Biochemist: The target is CcmA, an integral membrane protein involved in cell shape determination, from unclassified Nitrosomonadales.

Target sequence, possibly a single domain: MAFKRRKKFQLDTLIDEDMIIRGNTTLSGGIRVDGKIYGNLTVLGGEDGTLVMGENGIIKGNVIVHTAIIGGKITGNIKCLDYLEVHPNAVIKGDIVYNLIELHAGAKIDSKIRVFTKAEINKEIKISKIK

Starting minibinder: MYRVTEDAEIRFGEMVIQIEKLGDEVRLTVSWADGTTTTVELVKPNVRLRPRSENTLILEPDD

Here is the predicted structure of the unmutated complex.
């Protein structure tokens, strides 16, 4: 088999389609969001904090993660330290700071986007407001 | 891979990437093979563009 990166995400937390969370959520590991989060979401456990959003997921708030696969709607700013993948039905409104972004046809991004510097990544991890 | 340092048009099959320099920022308009478009504004245009397919584009740091 030729080299091919396989994206397997261990998802420790599921926000199901019927769930609505109001308030800020902070966790480690992986989270799948098919429901609604109204508040900031921080997923920075170790080096692998991962968000996977289904097509019906909605987040209104700022998101800080290492890796994100976005299929739903985010309104707020995104800081994605390692890898951001934006799927065809995704809608993102707000600014994006990223390291590597993969855009799929159909993605709607109403944003100014820019790349993290290495120094910025280190500062974001150390600054208490990341939490 | 393509740098985003000046006005340009890049073709990769039926995907067309238009780069418009707006002062210190860059407007990137991707016309995808399926007929849809995506427009993003790059605040720090120190990126390289890497088409993966006619419907997938990667932006990565320009080292």
């Amino acid at each position: 088999m030729a080299f091919k990166r396989r994206k397997k995400f261990q998802l420790d937390t599921l926000i199901d389609e019927d769930m609505i969370i109001r308030g800020n959520t902070t966790l480690s590991g992986g989270i799948r969001v098919d429901g609604k989060i109204y508040g900031n979401l921080t997923v920075l456990g170790g080096e692998d904090g991962t968000l996977v959003m289904g097509e019906n997921g909605i987040i209104k708030g700022n998101v800080i993660v290492h890796t994100a696969i976005i299929g739903g709607k985010i309104t707020g700013n995104i800081k994605c330290l390692d890898y951001l993948e934006v799927h065809p039905n995704a809608v993102i409104k707000g600014d994006i700071v990223y390291n590597l972004i993969e855009l799929h046809a159909g993605a709607k991004i109403d944003s100014k986007i820019r790349v993290f510097t290495k120094a910025e990544i280190n500062k974001e991890i150390k600054i208490s407001k990341i939490k | 891979m393509y740098r985003v340092t000046e006005d340009a048009e890049i073709r990769f099959g039926e995907m067309v990437i238009q780069i418009e320099k707006l002062g210190d920022e860059v407007r990137l308009t991707v016309s995808w093979a399926d007929g849809t478009t995506t427009t993003v504004e790059l605040v720090k245009p120190n990126v390289r563009l890497r088409p993966r397919s006619e419907n997938t584009l990667i932006l990565e740091p320009d080292d």

Structural biologist: Every structure and effect we discuss is computed by a prediction model, not measured.

Biochemist: Binder Thr56 rests against target Glu102. Which is predicted to bind more tightly, Thr56Glu or the starting design?

Structural biologist: Neither; they look equivalent. Glu56 reaches target His104 but puts its negative charge near Glu102, so gain and repulsion may cancel. The starting design remains our baseline.

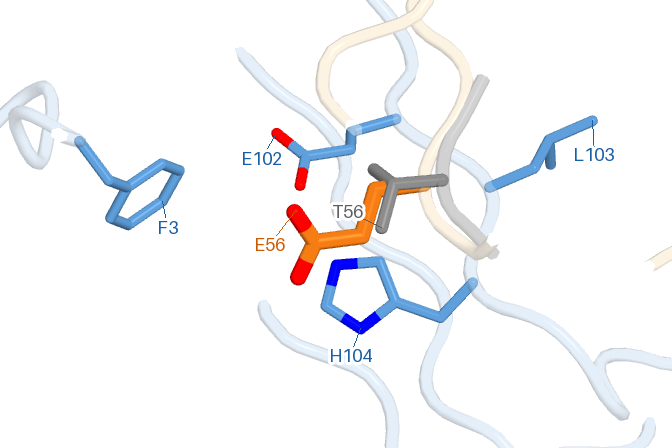
Thr56Glu near target Glu102 and His104, with the old side chain gray, the new one orange and target residues blue. Only one of the repeated predictions is pictured each time, with dashes for its possible hydrogen bonds; the discussion ignores those that don't recur across predictions.

Biochemist: Binder Glu25 forms a salt bridge with target Lys112, Thr39 grazes Ile109, and Val43 touches Lys112 while pairing with the Ile113 backbone. Does Glu25Tyr + Thr39Phe + Val43Trp cost us anything?

Structural biologist: Yes, predicted binding is lost. Tyr25 finds no steady partner, Phe39 and Trp43 add no contacts, and binder Val40 parts from target Ile109. The aromatics seem to bring bulk without a better fit, though I can't single one out.

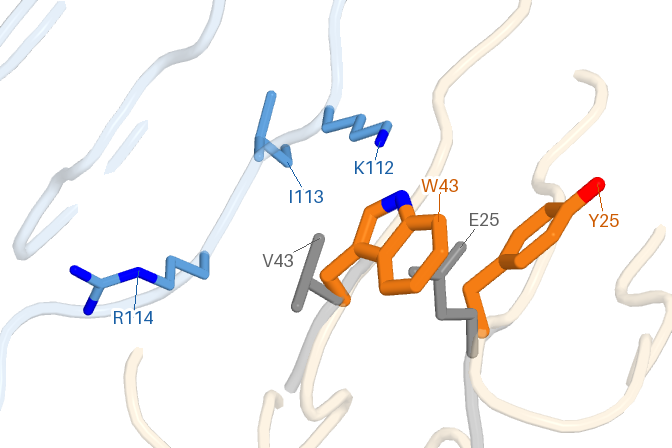
Val43Trp and Glu25Tyr with target Lys112, Ile113 and Arg114.

Biochemist: Ala8, in the binder's first strand, has no lasting target contact. Tell me if Ala8Arg compromises binding.

Structural biologist: It doesn't; the prediction strengthens. Arg8 makes no steady contact either, and binder Glu60 comes away from target Leu100, so the contacts don't explain the gain. Ala8Arg joins the baseline.

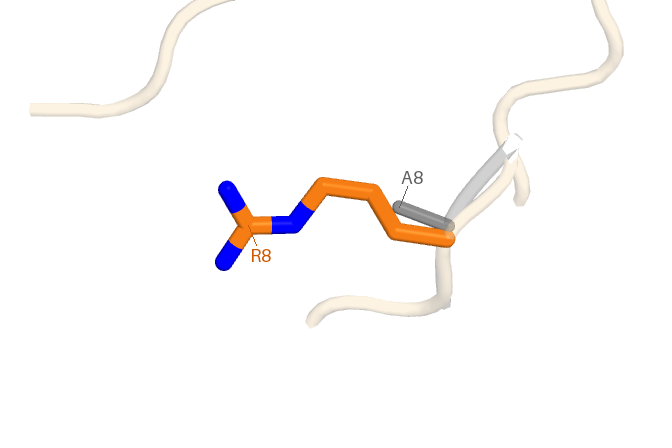
Ala8Arg, with no target residue close enough to be drawn.

Biochemist: With Arg8 in place, binder Thr56 still touches target Glu102. Would Thr56Glu now be a step backward?

Structural biologist: No, more like standing still in the prediction. Again the contact with target His104 comes with a like charge beside Glu102. The baseline keeps threonine.

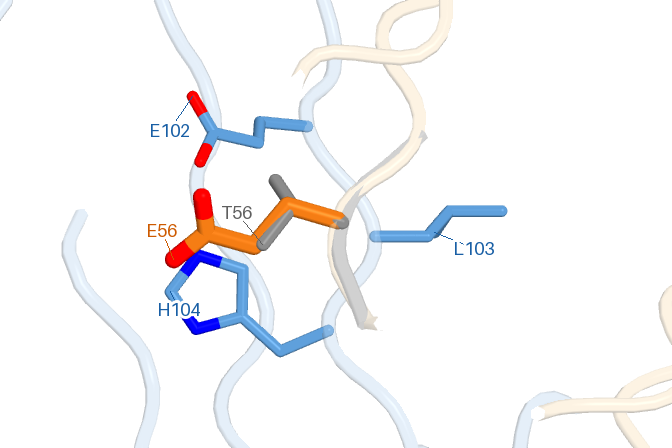
Thr56Glu beside target Glu102, Leu103 and His104.

Biochemist: Trp32, in the binder's third strand, covers target Leu103, His104 and Ala105. How does Trp32Tyr compare with the baseline?

Structural biologist: The baseline should bind more tightly, by the model. Tyr32 retains only Ala105, although binder Thr36 settles against target Gly106. A single ring is probably too small to span the patch that tryptophan's fused rings cover.

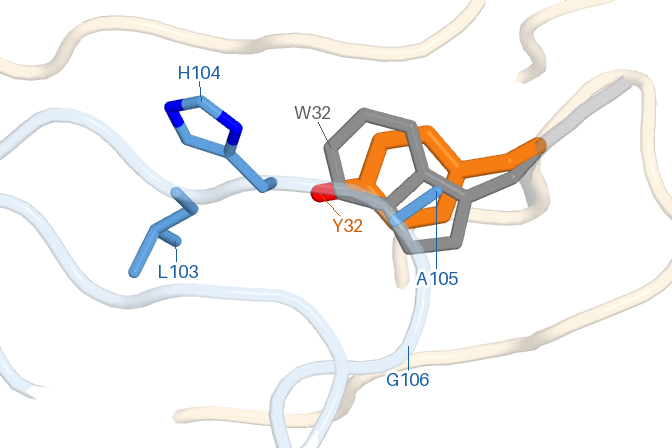
Trp32Tyr with target Leu103, His104, Ala105 and Gly106.

Biochemist: Leu59, in the binder's sixth strand, nestles against target Tyr98, Ile101 and Leu103, and pairs with the Ile101 backbone. Is there a cost to Leu59Ala?

Structural biologist: Yes, computed binding falls. Ala59 keeps the backbone hydrogen bond and Tyr98 but loses the packing against Ile101 and Leu103. A methyl group likely leaves this hydrophobic site underfilled, and a contact gained between binder Val47 and target Val115 doesn't compensate.

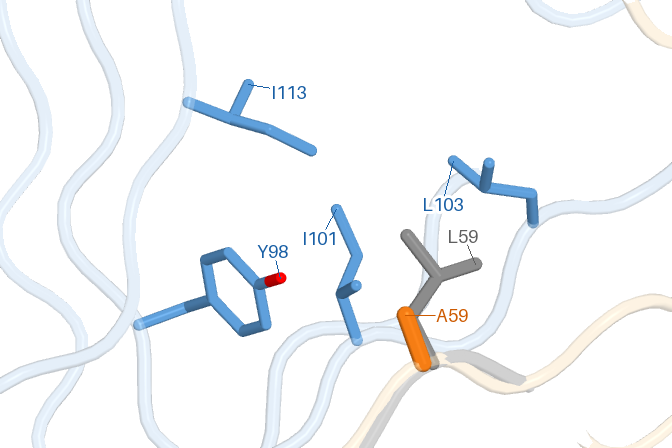
Leu59Ala among target Tyr98, Ile101, Leu103 and Ile113.

Biochemist: Binder Pro61 lies against target Asn99 and Val115. Does Pro61Tyr compromise binding?

Structural biologist: Yes, severely, according to the prediction. Tyr61 holds Val115 but loses Asn99, while binder Glu60 returns to target Leu100. Proline's compact ring and restricted backbone may suit the end of this strand in a way tyrosine cannot.

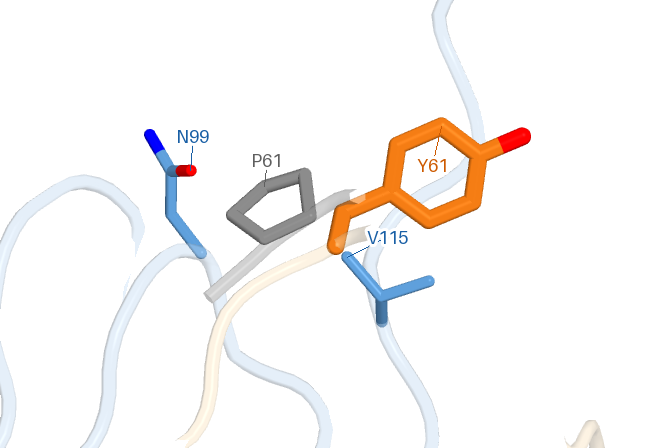
Pro61Tyr beside target Asn99 and Val115.

Biochemist: Arg52, in the binder's fifth strand, makes a salt bridge with target Glu102. Would Arg52Lys set us back?

Structural biologist: No, predicted binding stays about level. Lys52 preserves the bridge, suggesting either positive side chain serves. Contacts from binder Val43 to target Arg114 and binder Glu60 to target Leu100 also appear, without evident benefit. We keep arginine.

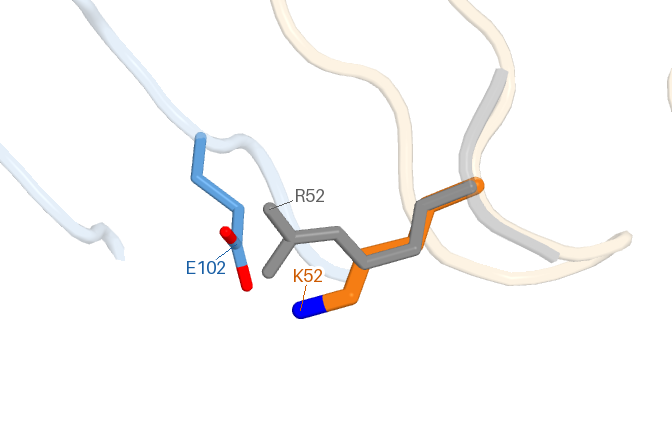
Arg52Lys with target Glu102.

Biochemist: Phe12, in the binder's first strand, makes no steady target contact. Which binds better, Phe12His or the baseline?

Structural biologist: Neither; the predictions look alike. His12 also stays off the target, which probably explains why a more polar ring is tolerated. The baseline is unchanged.

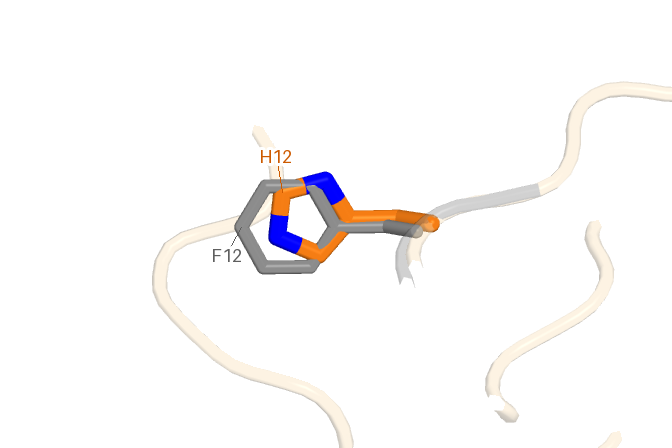
Phe12His, with no target residue near enough to be shown.

Biochemist: Binder Glu25 bridges to target Lys112, Arg50 has no regular partner on the target, and Pro61 touches Asn99 and Val115. Do we pay anything for Glu25Ser + Arg50Lys + Pro61Val?

Structural biologist: Yes, a large loss of predicted binding. Ser25 gives up the bridge and Lys50 stays unengaged. Val61 actually touches target Phe3 and Val115 and hydrogen-bonds to the Asn99 backbone, so extra contacts are no guarantee. Both mutants lacking Pro61 fare very poorly, which makes its removal a suspect, though it isn't isolated here.

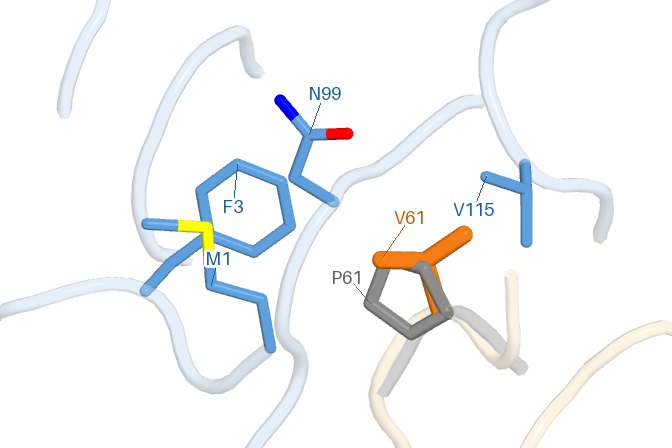
Pro61Val with target Met1, Phe3, Asn99 and Val115.

Biochemist: In the baseline, binder Thr36 only brushes target Gly106. Tell me whether Thr36His compromises binding.

Structural biologist: No, modelled binding is intact. His36 sits more fully against Gly106, but glycine offers little surface to bury, which may be why nothing is gained. Threonine stays.

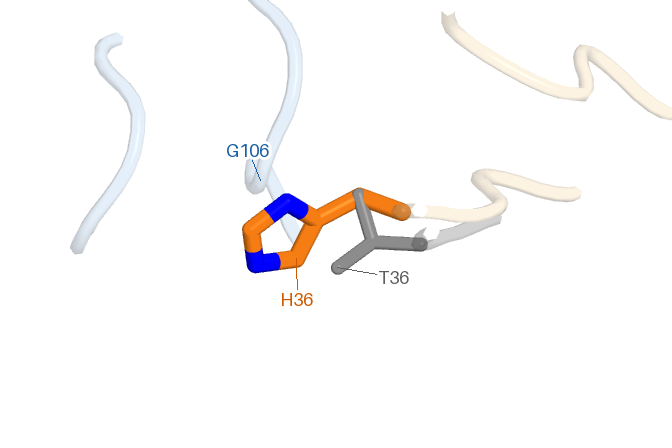
Thr36His next to target Gly106.

Biochemist: Val40, in the binder's fourth strand, contacts target Ile109 and Ile113. Would Val40Ile be a step backward?

Structural biologist: Yes, predicted binding worsens. Ile40 keeps Ile113 but trades Ile109 for target Leu103. Both side chains are hydrophobic and beta-branched, so I infer a snug site where one extra carbon disturbs the fit.

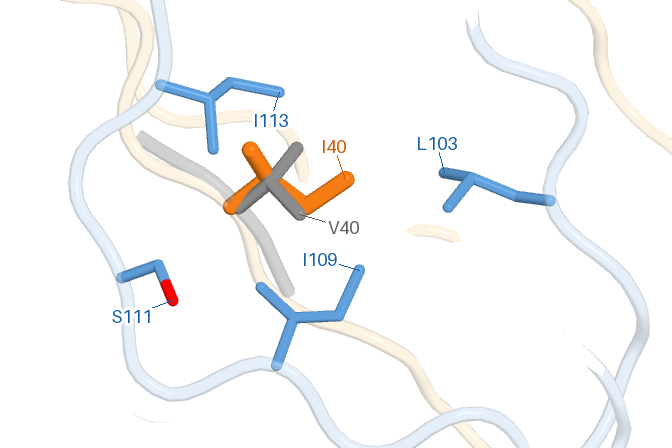
Val40Ile among target Leu103, Ile109, Ser111 and Ile113.

Biochemist: Back to binder Leu59, against target Tyr98, Ile101 and Leu103. Which holds the target more tightly, Leu59Gly or the baseline?

Structural biologist: The baseline, by a wide predicted margin. Gly59 has only the backbone bond to Ile101, and binder Lys44 comes near the like charge of target Arg114. The decline from leucine through alanine to glycine fits a progressively emptier hydrophobic site. Glycine's flexibility may also loosen the strand.

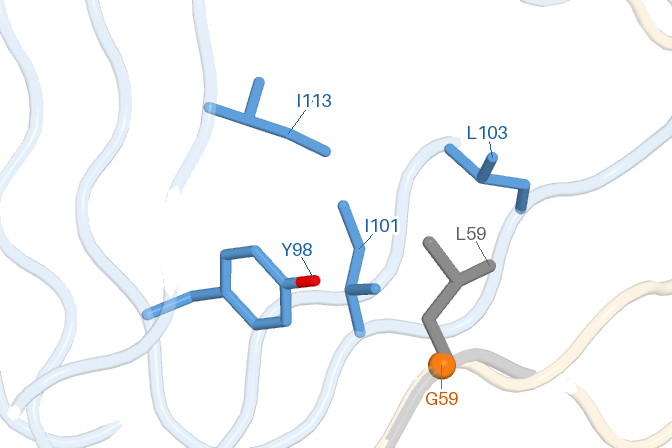
Leu59Gly with target Tyr98, Ile101, Leu103 and Ile113.

Biochemist: Thr38, in the binder's fourth strand, hydrogen-bonds to the backbone of target Ala107. Does Thr38Trp cost us binding?

Structural biologist: Yes, the predicted loss is large. The model can't place this mutant reliably, so I can't describe new contacts. Tryptophan removes the hydroxyl and is plausibly too bulky so close to the target's loop.

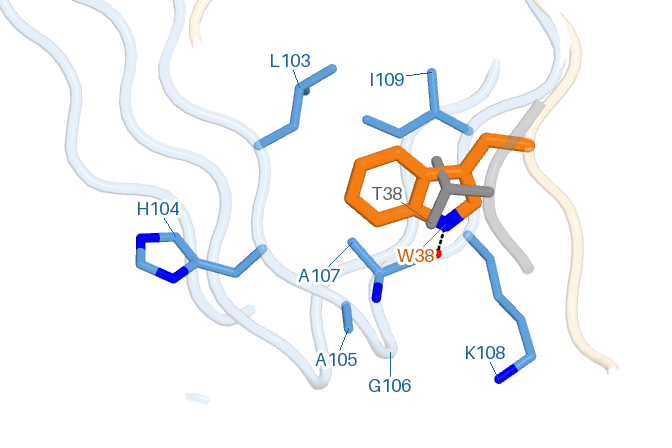
Thr38Trp and the target stretch from Leu103 to Ile109.

Biochemist: Asn55, in a binder loop, touches target Ala105 and shares a backbone hydrogen bond with it. Is binding compromised by Asn55Asp?

Structural biologist: No, it is expected to hold. Asp55 loses the packing but retains the hydrogen bond, suggesting the main chain matters more here. The baseline keeps asparagine.

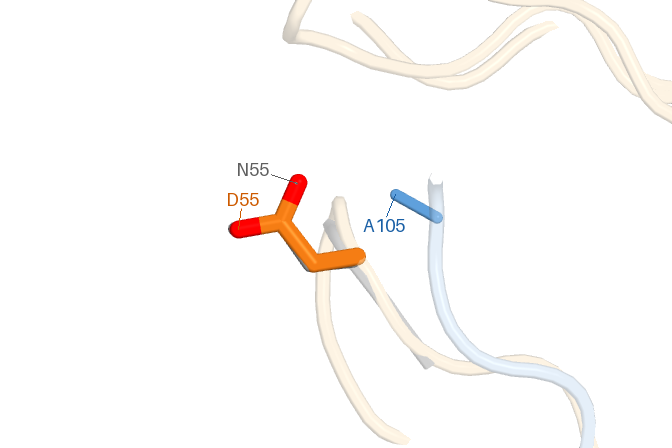
Asn55Asp beside target Ala105.

Biochemist: Binder Glu25 and Glu41 both touch target Lys112, the first through a salt bridge. Glu41 also pairs with the Ile113 backbone, and Thr36 skims Gly106. Is Glu25Pro + Thr36Ala + Glu41Lys a step backward?

Structural biologist: No, the prediction stands roughly still. Pro25 loses the bridge, Ala36 remains marginal, and Lys41 keeps its predecessor's contacts while adding a backbone bond to target Ser111. The bridge is apparently dispensable in this combination, so it may not explain the earlier losses. None of these substitutions is kept.

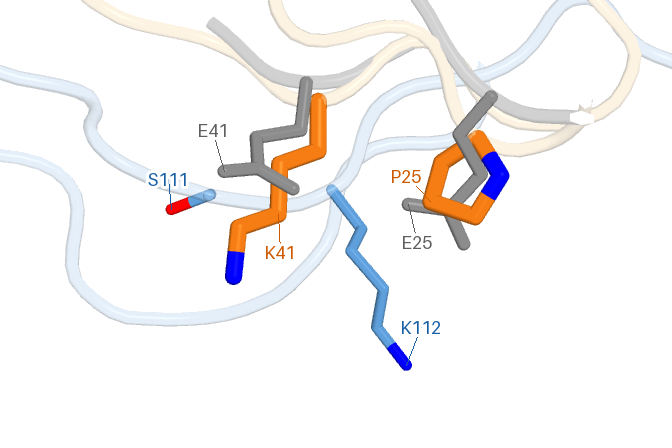
Glu41Lys and Glu25Pro with target Ser111 and Lys112.

Biochemist: Binder Thr38 bonds to target Ala107, Val40 meets Ile109 and Ile113, and Asn55 pairs with Ala105. Compare Thr38Met + Val40Asp + Asn55Leu with the baseline.

Structural biologist: The baseline is predicted to bind far more tightly. Met38 swaps the hydrogen bond for packing on target Leu103 and Ile113, Asp40 loses both isoleucines, and Leu55 keeps Ala105. Binder Glu25 also loses its bridge, and Trp32 leaves target His104. A carboxylate at a hydrophobic site and the missing hydroxyl are both plausible causes, but I can't separate them.

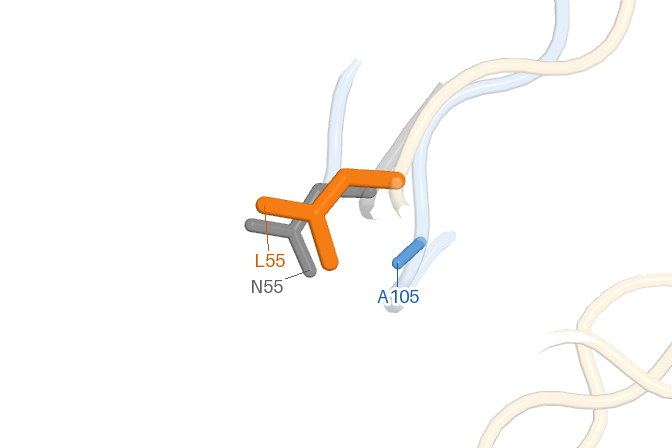
Asn55Leu next to target Ala105.

Biochemist: Binder Trp32 spans target Leu103 to Ala105, Glu41 meets Lys112 and the Ile113 backbone, and Leu42 leans on Ile113. Does Trp32Ile + Glu41Met + Leu42Asn cost anything?

Structural biologist: Yes, modelled binding drops. Ile32 reaches only Ala105, as tyrosine did. Met41 takes over binder Val40's contacts with target Ile109 and Ile113, while Asn42 touches Lys112 and pairs with the Ser111 and Ile113 backbones. The fourth strand appears to slip by one residue. Either that shift or the smaller side chain at 32 could be responsible.

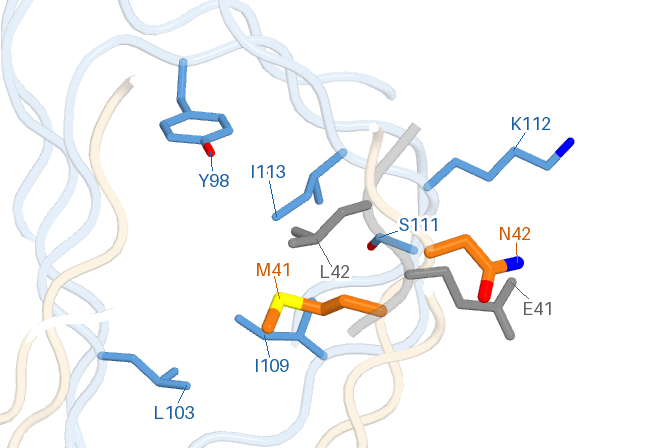
Glu41Met and Leu42Asn with target Ile109, Ser111, Lys112 and Ile113.

Biochemist: Binder Glu41 and Val43 each touch target Lys112 and pair with the Ile113 backbone, while Thr56 rests on Glu102. Tell me if Glu41Leu + Val43Glu + Thr56Glu compromises binding.

Structural biologist: It doesn't; predicted binding strengthens, and all three enter the baseline. Leu41 and Glu43 preserve those contacts, and Glu43 adds packing and a salt bridge with target Arg114. Glu56 again touches target His104 near Glu102. Since Thr56Glu alone is neutral, the new bridge is an attractive explanation, as is leucine lying along the hydrocarbon stem of Lys112, but neither is isolated.

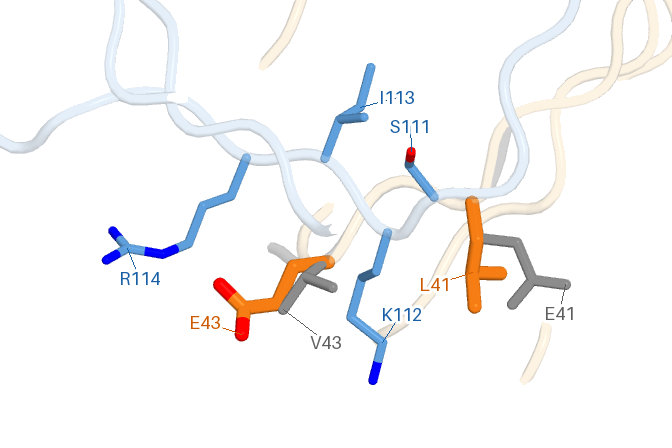
Val43Glu and Glu41Leu with target Ser111, Lys112, Ile113 and Arg114.

Biochemist: Which design is best overall?

Structural biologist: The one carrying Ala8Arg + Glu41Leu + Val43Glu + Thr56Glu. It is predicted to bind far better than the start, with a confidently modelled interface.

Its sequence: MYRVTEDREIRFGEMVIQIEKLGDEVRLTVSWADGTTTTVLLEKPNVRLRPRSENELILEPDD

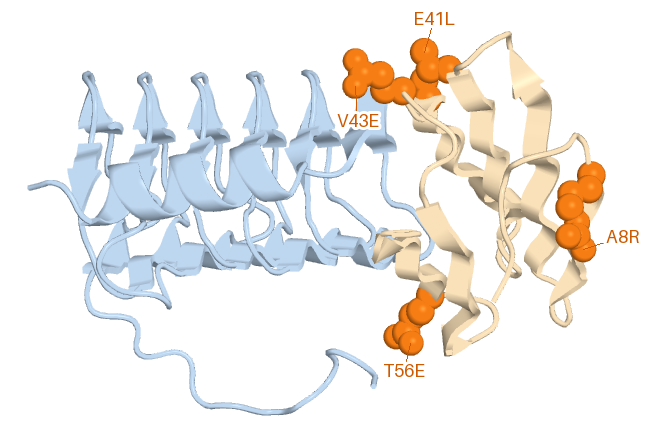
The final complex, with the target pale blue, the binder pale orange and side chains that differ from the start as orange spheres.

Biochemist: So what does this target want from a binder?

Structural biologist: The predictions favor backbone pairing along two target segments: binder residues 41 and 43 with Ile113, and 55, 57 and 59 with Ala105, Leu103 and Ile101. Between them, the side chains need the right size. That means broad Trp32 over target Leu103 to Ala105, compact Val40 against Ile109 and Ile113, and Leu59 against Tyr98, Ile101 and Leu103. Small, polar Thr38 suits the target's Ala107 backbone, and Pro61 suits Asn99 and Val115.

Around that core, the favored design offers a positive charge at binder position 52 to target Glu102 and a glutamate at 43 to target Arg114, alongside Leu41, though their separate contributions are unresolved. Arg8 helps for reasons the contacts don't reveal, while binder positions 12, 36, 55 and 56 tolerate some change. The predictions argue against shrinking 32 or 59, enlarging 38 or 40, replacing Pro61 and, less certainly, putting a charge at 40 or shifting the strand pairing.